The target was an HTH OST-type domain-containing protein, or possibly one domain of it.

Target sequence: MQLSEGTGHSESPESATEYLRSAVEASSDDNGWASLSNVGGLIVKRYPDFDARTYGYAKLSKLIRSLDAFELCSSHTQGKQAVLYVREKKHYD

Starting design: MSADSKISRAKLRQAYKLIRIYLDQFFDDDDDDDDSSADAEIFYQVFKEIIKNYKTKSKEELKEEMKEKAKNLKNPELYLDFFDNVLDLLEAA

Modelled complex:
Amino acid sequence: MQLSEGTGHSESPESATEYLRSAVEASSDDNGWASLSNVGGLIVKRYPDFDARTYGYAKLSKLIRSLDAFELCSSHTQGKQAVLYVREKKHYD
Amino acid sequence: MSADSKISRAKLRQAYKLIRIYLDQFFDDDDDDDDSSADAEIFYQVFKEIIKNYKTKSKEELKEEMKEKAKNLKNPELYLDFFDNVLDLLEAA
């Protein structure tokens, strides 16, 4: 009989880290930055059951912001809405 | 219009996850009202056009048509990026 079935419904956000790390590494550029759409697209292809809502977040960007392992930044083009990029933090940052 | 949804339910579910990821890039907040029905409708229409035509039109023809449809929007690059990700899902089968 499983012991931990009676607690809350969500998985710990930290358990998502390895899924996200794998996707970021696979889609990152030479500086380590990957667009959120590429990370999300790769996760959808590799892990079809993955969903940020499992971890208590409505959006992938919010799940990523909750994890210390990653940083988000926005990139602006002139007259266009910002695009979010994700990079894995290394040991210092 | 002929009903020809031969795409599996799992692939449709994956495509809707991609729509949520792209909407997340448009709306960099976590408000309760996070579904933009106009933006979601445009992404849904792009998805339907891809399904209808991807076997009879080239990827470049479809991309040019979607570019024209997205021309008046603030971020047409997101629609083109969405198109590429959806096409990858359909081809990866």

The starting design was a 93-residue helical minibinder with a long acidic loop after its first helix, and the modelling could not place it on the target with confidence. All structures and changes in binding described here were computed, and none was measured. Replacements always refer to the binder, and each candidate was built from the working design, the best one up to that point.

## Candidate 1

D24L/D34T/L89Y scored below the starting design. It removed two negative charges from the loop and put an aromatic ring on helix 4. Neither version had a reliable placement, so contacts could not explain the drop.

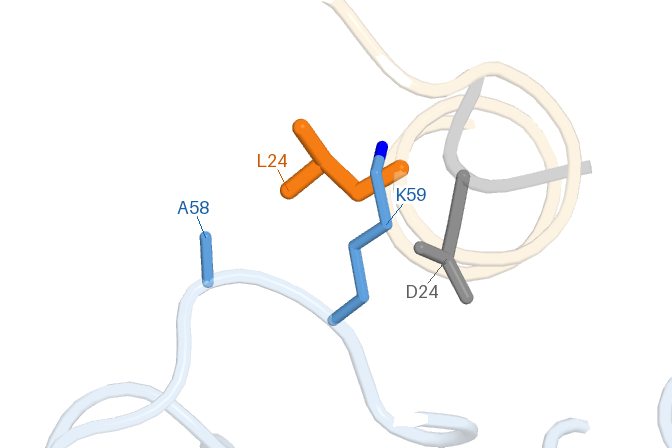
D24L near target A58 and K59, with the old binder laid onto the new pose; in close-ups the old side chain is gray, the new one orange and target residues blue. Dashes in these pictures mark polar contacts in a single prediction; the discussion ignores those that don't recur across predictions.

## Candidate 2

Q14H/F26Y/N85L was predicted to weaken binding. Helix 1 gained an imidazole, a loop ring gained a hydroxyl, and an amide on helix 4 became hydrophobic. The binder still had no settled position from which to read a cause.

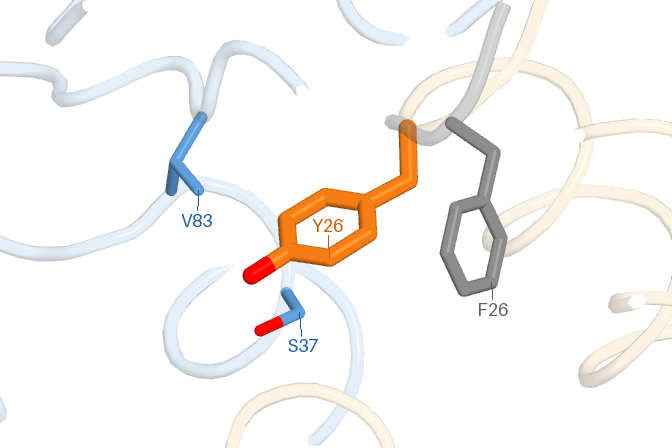
F26Y near target S37 and V83, with the old binder laid onto the new pose.

## Candidate 3

With L18Q/D24H/E77Y, the score fell below that of the start. Helix 1 traded a hydrophobic side chain for a polar one, while the loop and helix 4 each lost an acid. Placement remained uncertain.

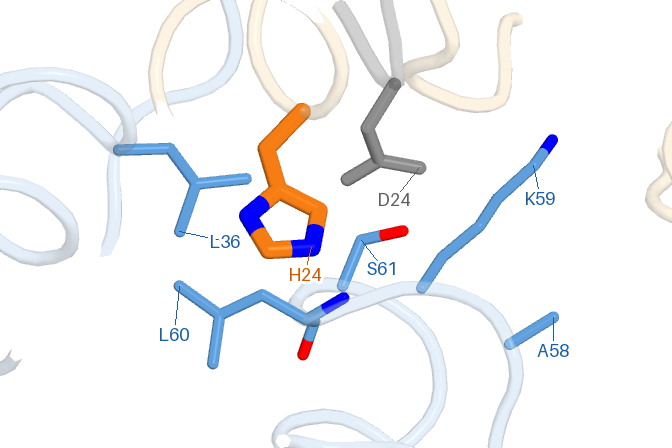
D24H with target L36, A58, K59, L60 and S61.

## Candidate 4

K17Y/D24F/N75E also scored below the start. Aromatic rings replaced charges on helix 1 and the acidic loop, and the loop before helix 4 gained an acid. There was again no dependable interface to interpret.

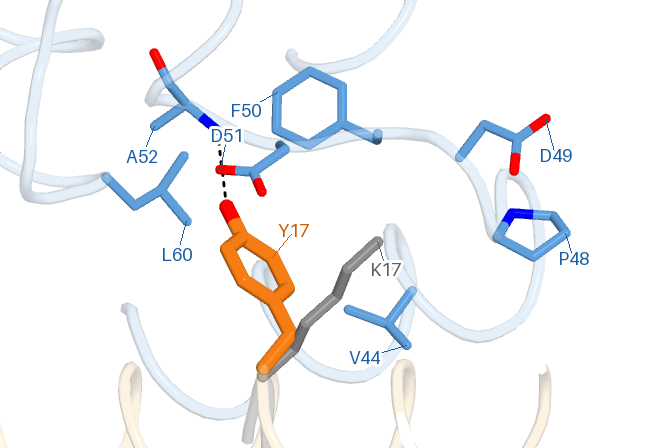
K17Y with target V44, P48 to A52, and L60.

## Candidate 5

D81E was predicted to strengthen binding. The binder now took up a credible pose, in which E81 on helix 4 hydrogen-bonded to S37 on a target helix. Glutamate carries the same charge as aspartate but is one methylene longer, and that reach may have enabled the bond. This became the working design.

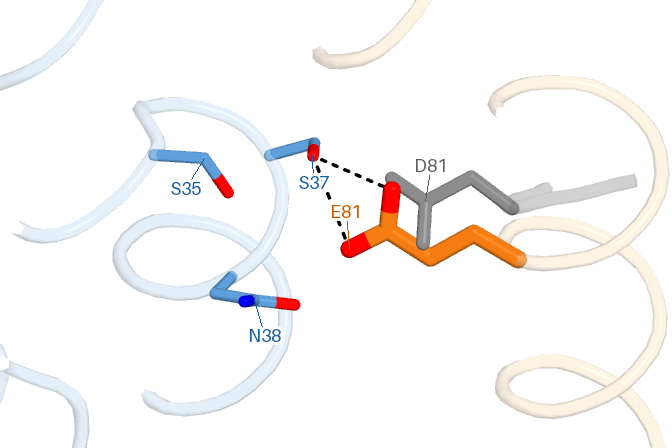
D81E with target S35, S37 and N38.

## Candidate 6

A15L/F26I/D39N scored above the working design. On helix 2, D39 had made no lasting contact, whereas N39 hydrogen-bonded to Q81 in a target loop. Binder I26 grazed target Q81 and A82, where F26 had held no contact, and position 15 stayed out of the interface. Binder I21 also began to pack against target S37.

The new hydrogen bond was a plausible contributor, though this candidate alone could not apportion credit. All three replacements were carried forward.

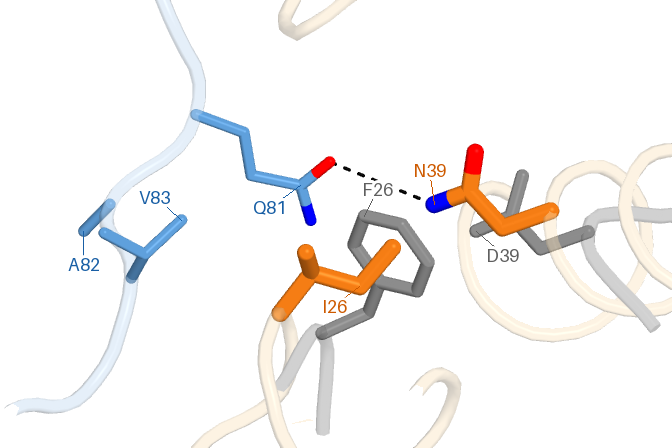
F26I and D39N with target Q81, A82 and V83.

## Candidate 7

R20H/N75F/D88A was predicted to weaken binding. Replacing R20 on helix 1 removed a positive charge from beside target R53, but H20 made no stable contact. In the loop before helix 4, F75 still lay against target Q81 but lacked N75's hydrogen bond to its backbone. On helix 4, A88 lost D88's salt bridge with target K45. These polar losses probably outweighed any relief from repulsion.

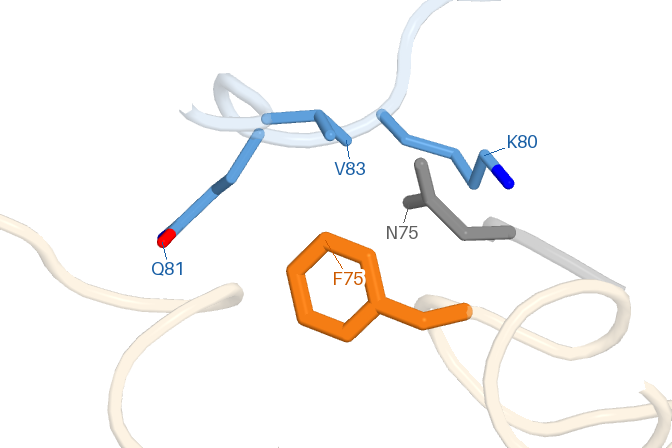
N75F with target K80, Q81 and V83.

## Candidate 8

A38K scored about level with the working design and was not kept. Neither side chain at this helix 2 position engaged the target consistently, which probably explained why the added charge mattered little.

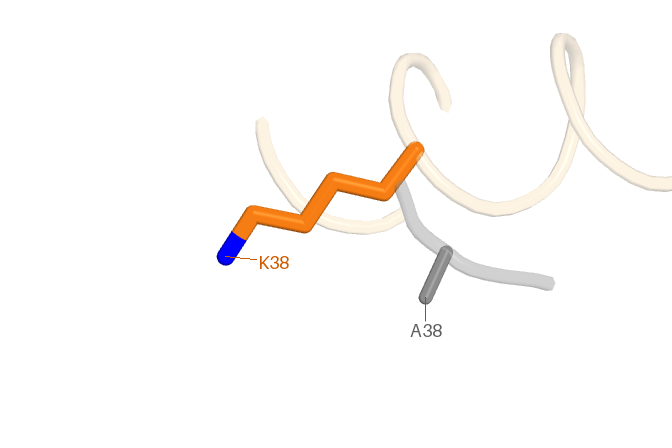
A38K, with no target residue close enough to be drawn.

## Candidate 9

Q25E left predicted binding essentially unchanged, although it rearranged the acidic loop's contacts. Q25 had packed against target S37 and V83 and hydrogen-bonded to the backbone of target L84. E25 instead lay against target K59 and L60 and bonded to the L60 backbone.

Binder F27 gained packing with target Q81 and V83, and binder D28 formed a backbone hydrogen bond with target A82. Meanwhile, binder I21 left target S37, and binder D24 stopped packing against target L36 and K59. Gains and losses apparently cancelled, and the working design retained Q25.

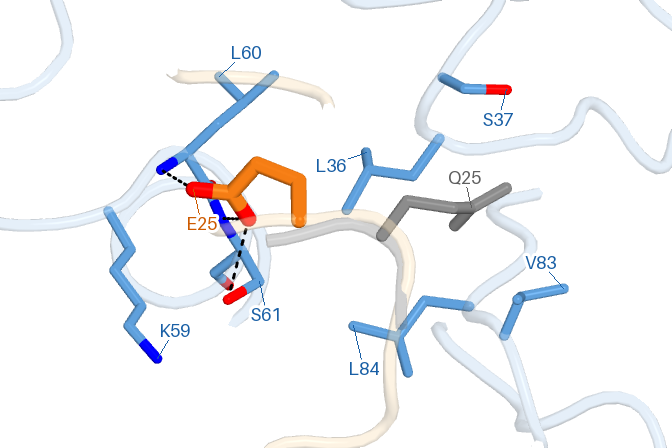
Q25E with target L36, S37, K59 to S61, V83 and L84.

## Candidate 10

F27L/E81Y/L89E scored far below the working design and lost its reliable placement. Previously, binder F27 had brushed target K59, E81 had hydrogen-bonded to target S37, and L89 had packed against target K45. A bulky tyrosine may have been unable to reproduce the glutamate's bond, but the other replacements could also have been responsible.

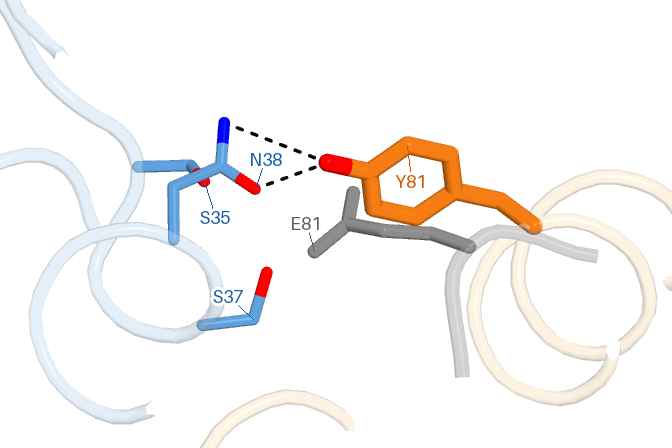
E81Y with target S35, S37 and N38.

## Candidate 11

Q14D was predicted to weaken binding. On helix 1, Q14 had hydrogen-bonded to the backbone of target V44 and packed against both V44 and P48. D14 kept only the V44 packing. Aspartate is shorter and has no amide to donate to a backbone carbonyl, which likely explained the loss. New packing between binder I26 and target Q81 did not compensate.

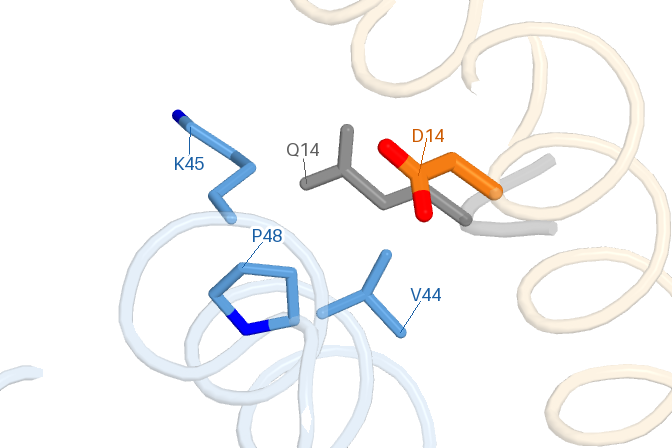
Q14D with target V44, K45 and P48.

## Candidate 12

I21Y scored below the working design. On helix 1, I21 had rested against target S37 and G40; Y21 kept G40 and reached target V44 and L60 instead of S37. Binder Q25 gained a hydrogen bond to the target S37 backbone, while binder D24 lost its packing with target L36.

Glycine leaves a shallow patch on a helix, and a compact branched side chain may have fitted there better than a ring. The contacts alone did not clearly account for the drop.

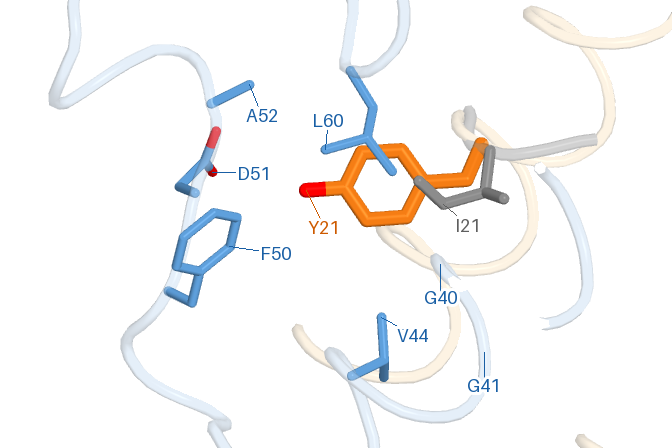
I21Y with target G40, G41, V44, F50 to A52, and L60.

## Candidate 13

N39D, a return to the starting residue, was predicted to weaken binding. The hydrogen bond to target Q81 disappeared, as did binder I21's packing against target S37. This isolated one replacement from candidate 6 and supported its contribution. Asparagine and aspartate are similar in size, so the neutral amide's ability to donate a hydrogen bond may have been what mattered.

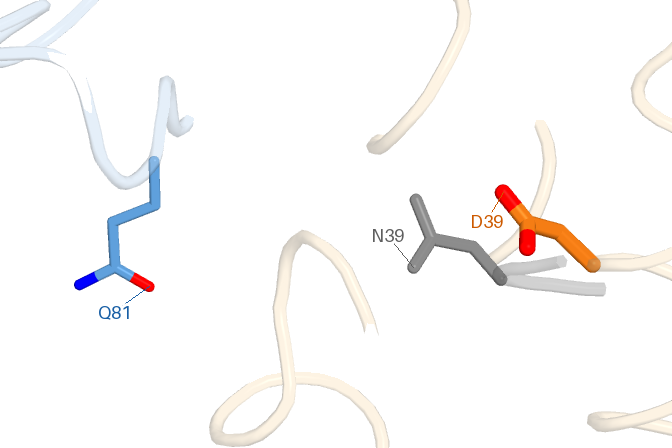
N39D with target Q81.

## Candidate 14

For Q25R/D29V/L89Q, the prediction was much weaker binding, with no trustworthy pose. Q25 had contacted target S37, V83 and L84, D29 had formed a salt bridge with target R65, and L89 had packed against target K45. Adding a base and removing an acid probably made the loop a poorer match for the target's basic patch, although L89Q could have contributed.

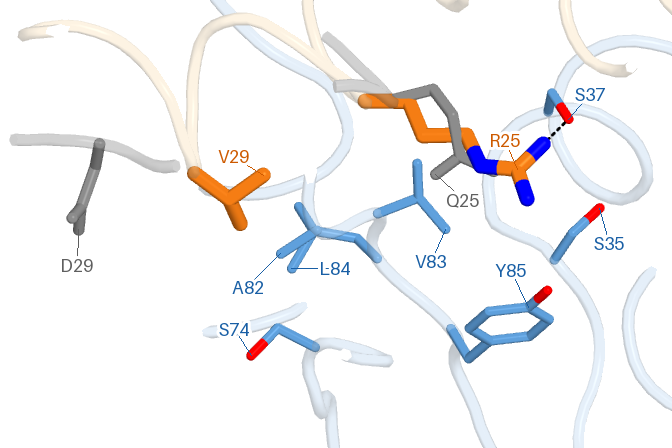
Q25R and D29V with target S35, S37, S74 and A82 to Y85.

## Candidate 15

Y22R/D24N/D29E scored far below the working design, and its position became uncertain. Y22 on helix 1 had packed against target S37. Binder D24 had lain against target L36 and K59 and hydrogen-bonded to the target's L60 and S61 backbone and S61 side chain. D29E preserved the charge that had paired with target R65, but the other replacements made the region more positive. Charge mismatch and disturbed loop geometry were both possible causes.

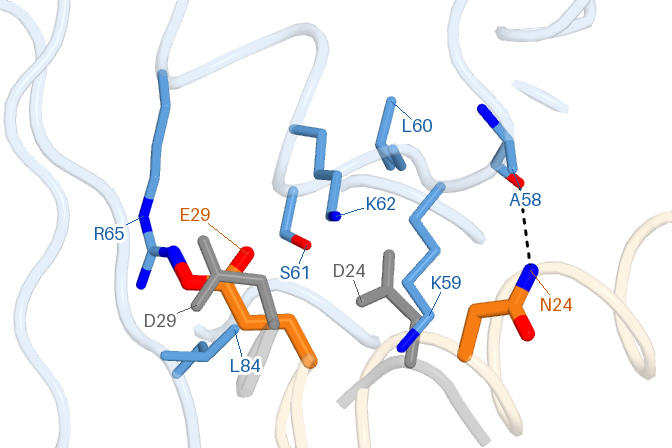
D24N and D29E with target A58 to K62, R65 and L84.

## Candidate 16

Q25E/F43Y/L89I was predicted to strengthen binding. Position 25 again moved from target S37, V83 and L84 to target K59 and L60. This time E25 formed backbone-to-backbone hydrogen bonds with both L60 and S61, despite lying near the like-charged target D51. On helix 4, I89 packed against target K45 as L89 had, while position 43 on helix 2 stayed clear of the interface.

Binder D24 gave up its L36 packing and L60 backbone bond on the target but gained a salt bridge with K59. Binder L18 and I26 gained packing with target V44 and L36 respectively, and binder I21 left target S37. Since Q25E alone had been neutral, the gain seemed to need at least one of its companions. All three entered the working design.

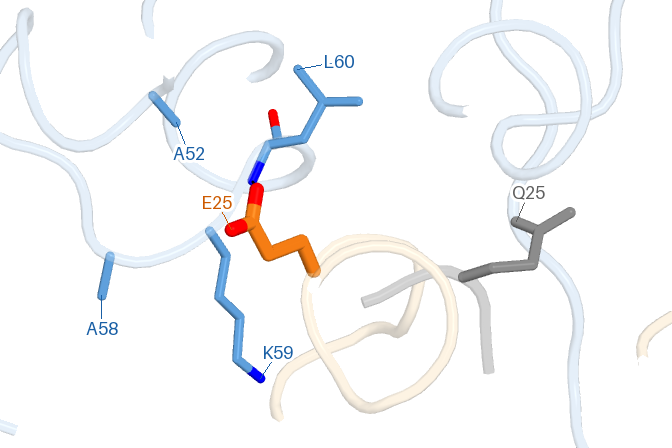
Q25E with target A52, A58, K59 and L60, with the old binder laid onto the new pose.

## Candidate 17

R20Y/D29Y/I89D scored far below the new working design and could not be placed reliably. Binder R20 had formed a salt bridge with target D51 and packed against R53 despite their like charges. Binder D29 had paired with target K59 and K62, and I89 had packed against target K45. Tyrosines cannot form those salt bridges, and aspartate offers little hydrophobic surface, so several anchors may have failed together.

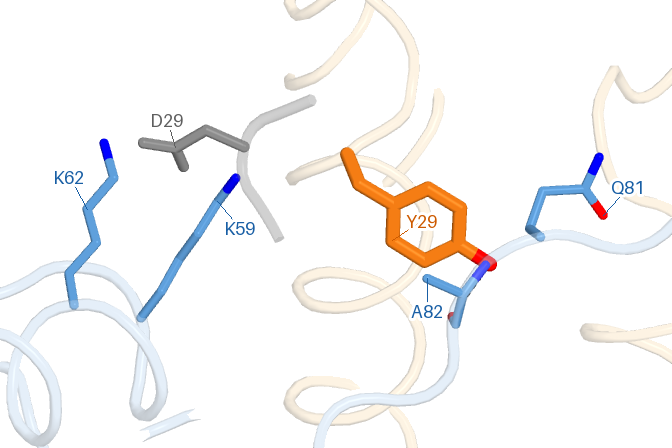
D29Y with target K59, K62, Q81 and A82.

## Candidate 18

R9A/I50V/E91A made no appreciable difference to predicted binding and was not adopted. These positions, on helices 1, 2 and 4, had no persistent target contact before or after, consistent with their tolerating smaller side chains.

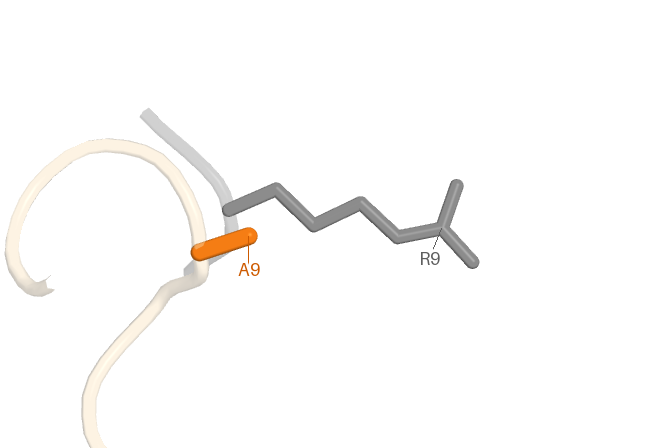
R9A, with no target residue close enough to be drawn.

## The final design

Candidate 16 was the best overall. It carried A15L/Q25E/F26I/D39N/F43Y/D81E/L89I, scored far above the start and had a confidently modelled interface.

Final sequence: MSADSKISRAKLRQLYKLIRIYLDEIFDDDDDDDDSSANAEIYYQVFKEIIKNYKTKSKEELKEEMKEKAKNLKNPELYLEFFDNVLDILEAA

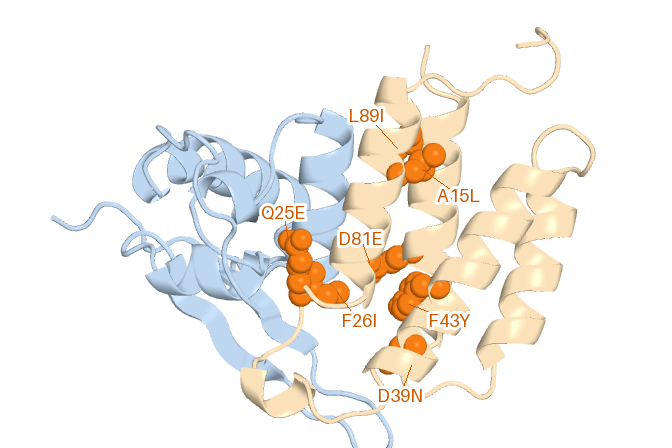
The whole final complex, with the target pale blue, the binder pale orange and side chains that differ from the start as orange spheres.

## What the predictions favored

On binder helix 1, the predictions favored an amide at Q14 for the backbone of target V44 and a compact hydrophobic I21 against target G40 and L60. Binder K17 and L18 also covered V44, with K17 bonding to the target's P48 and F50 backbone. Binder R20 paired with target D51, and Y22 lay against target S37.

The binder's loop matched a basic patch on the target: D24 paired with K59, D28 with R65, and D29 with K59 and K62. Binder E25 secured the target backbone at L60 and S61, and I26 packed against target L36 and S37.

On helix 4, the predictions favored glutamate over aspartate at 81 for target S37. Binder N85, D88 and I89 met target K45 with an amide, an acid and an aliphatic side chain, while E77 paired with target K80. Just before that helix, binder N75 bonded to the backbone of target Q81. Asparagine was also preferred at 39, although its Q81 bond was not among the final contacts.

Taken singly, aspartate at 14 or 39 and tyrosine at 21 were disfavored. Removing loop acids or putting polar residues at 89 also looked risky, but those replacements were only tested in combinations. Changes confined to the noncontacting positions 9, 38, 50 and 91 offered no predicted benefit.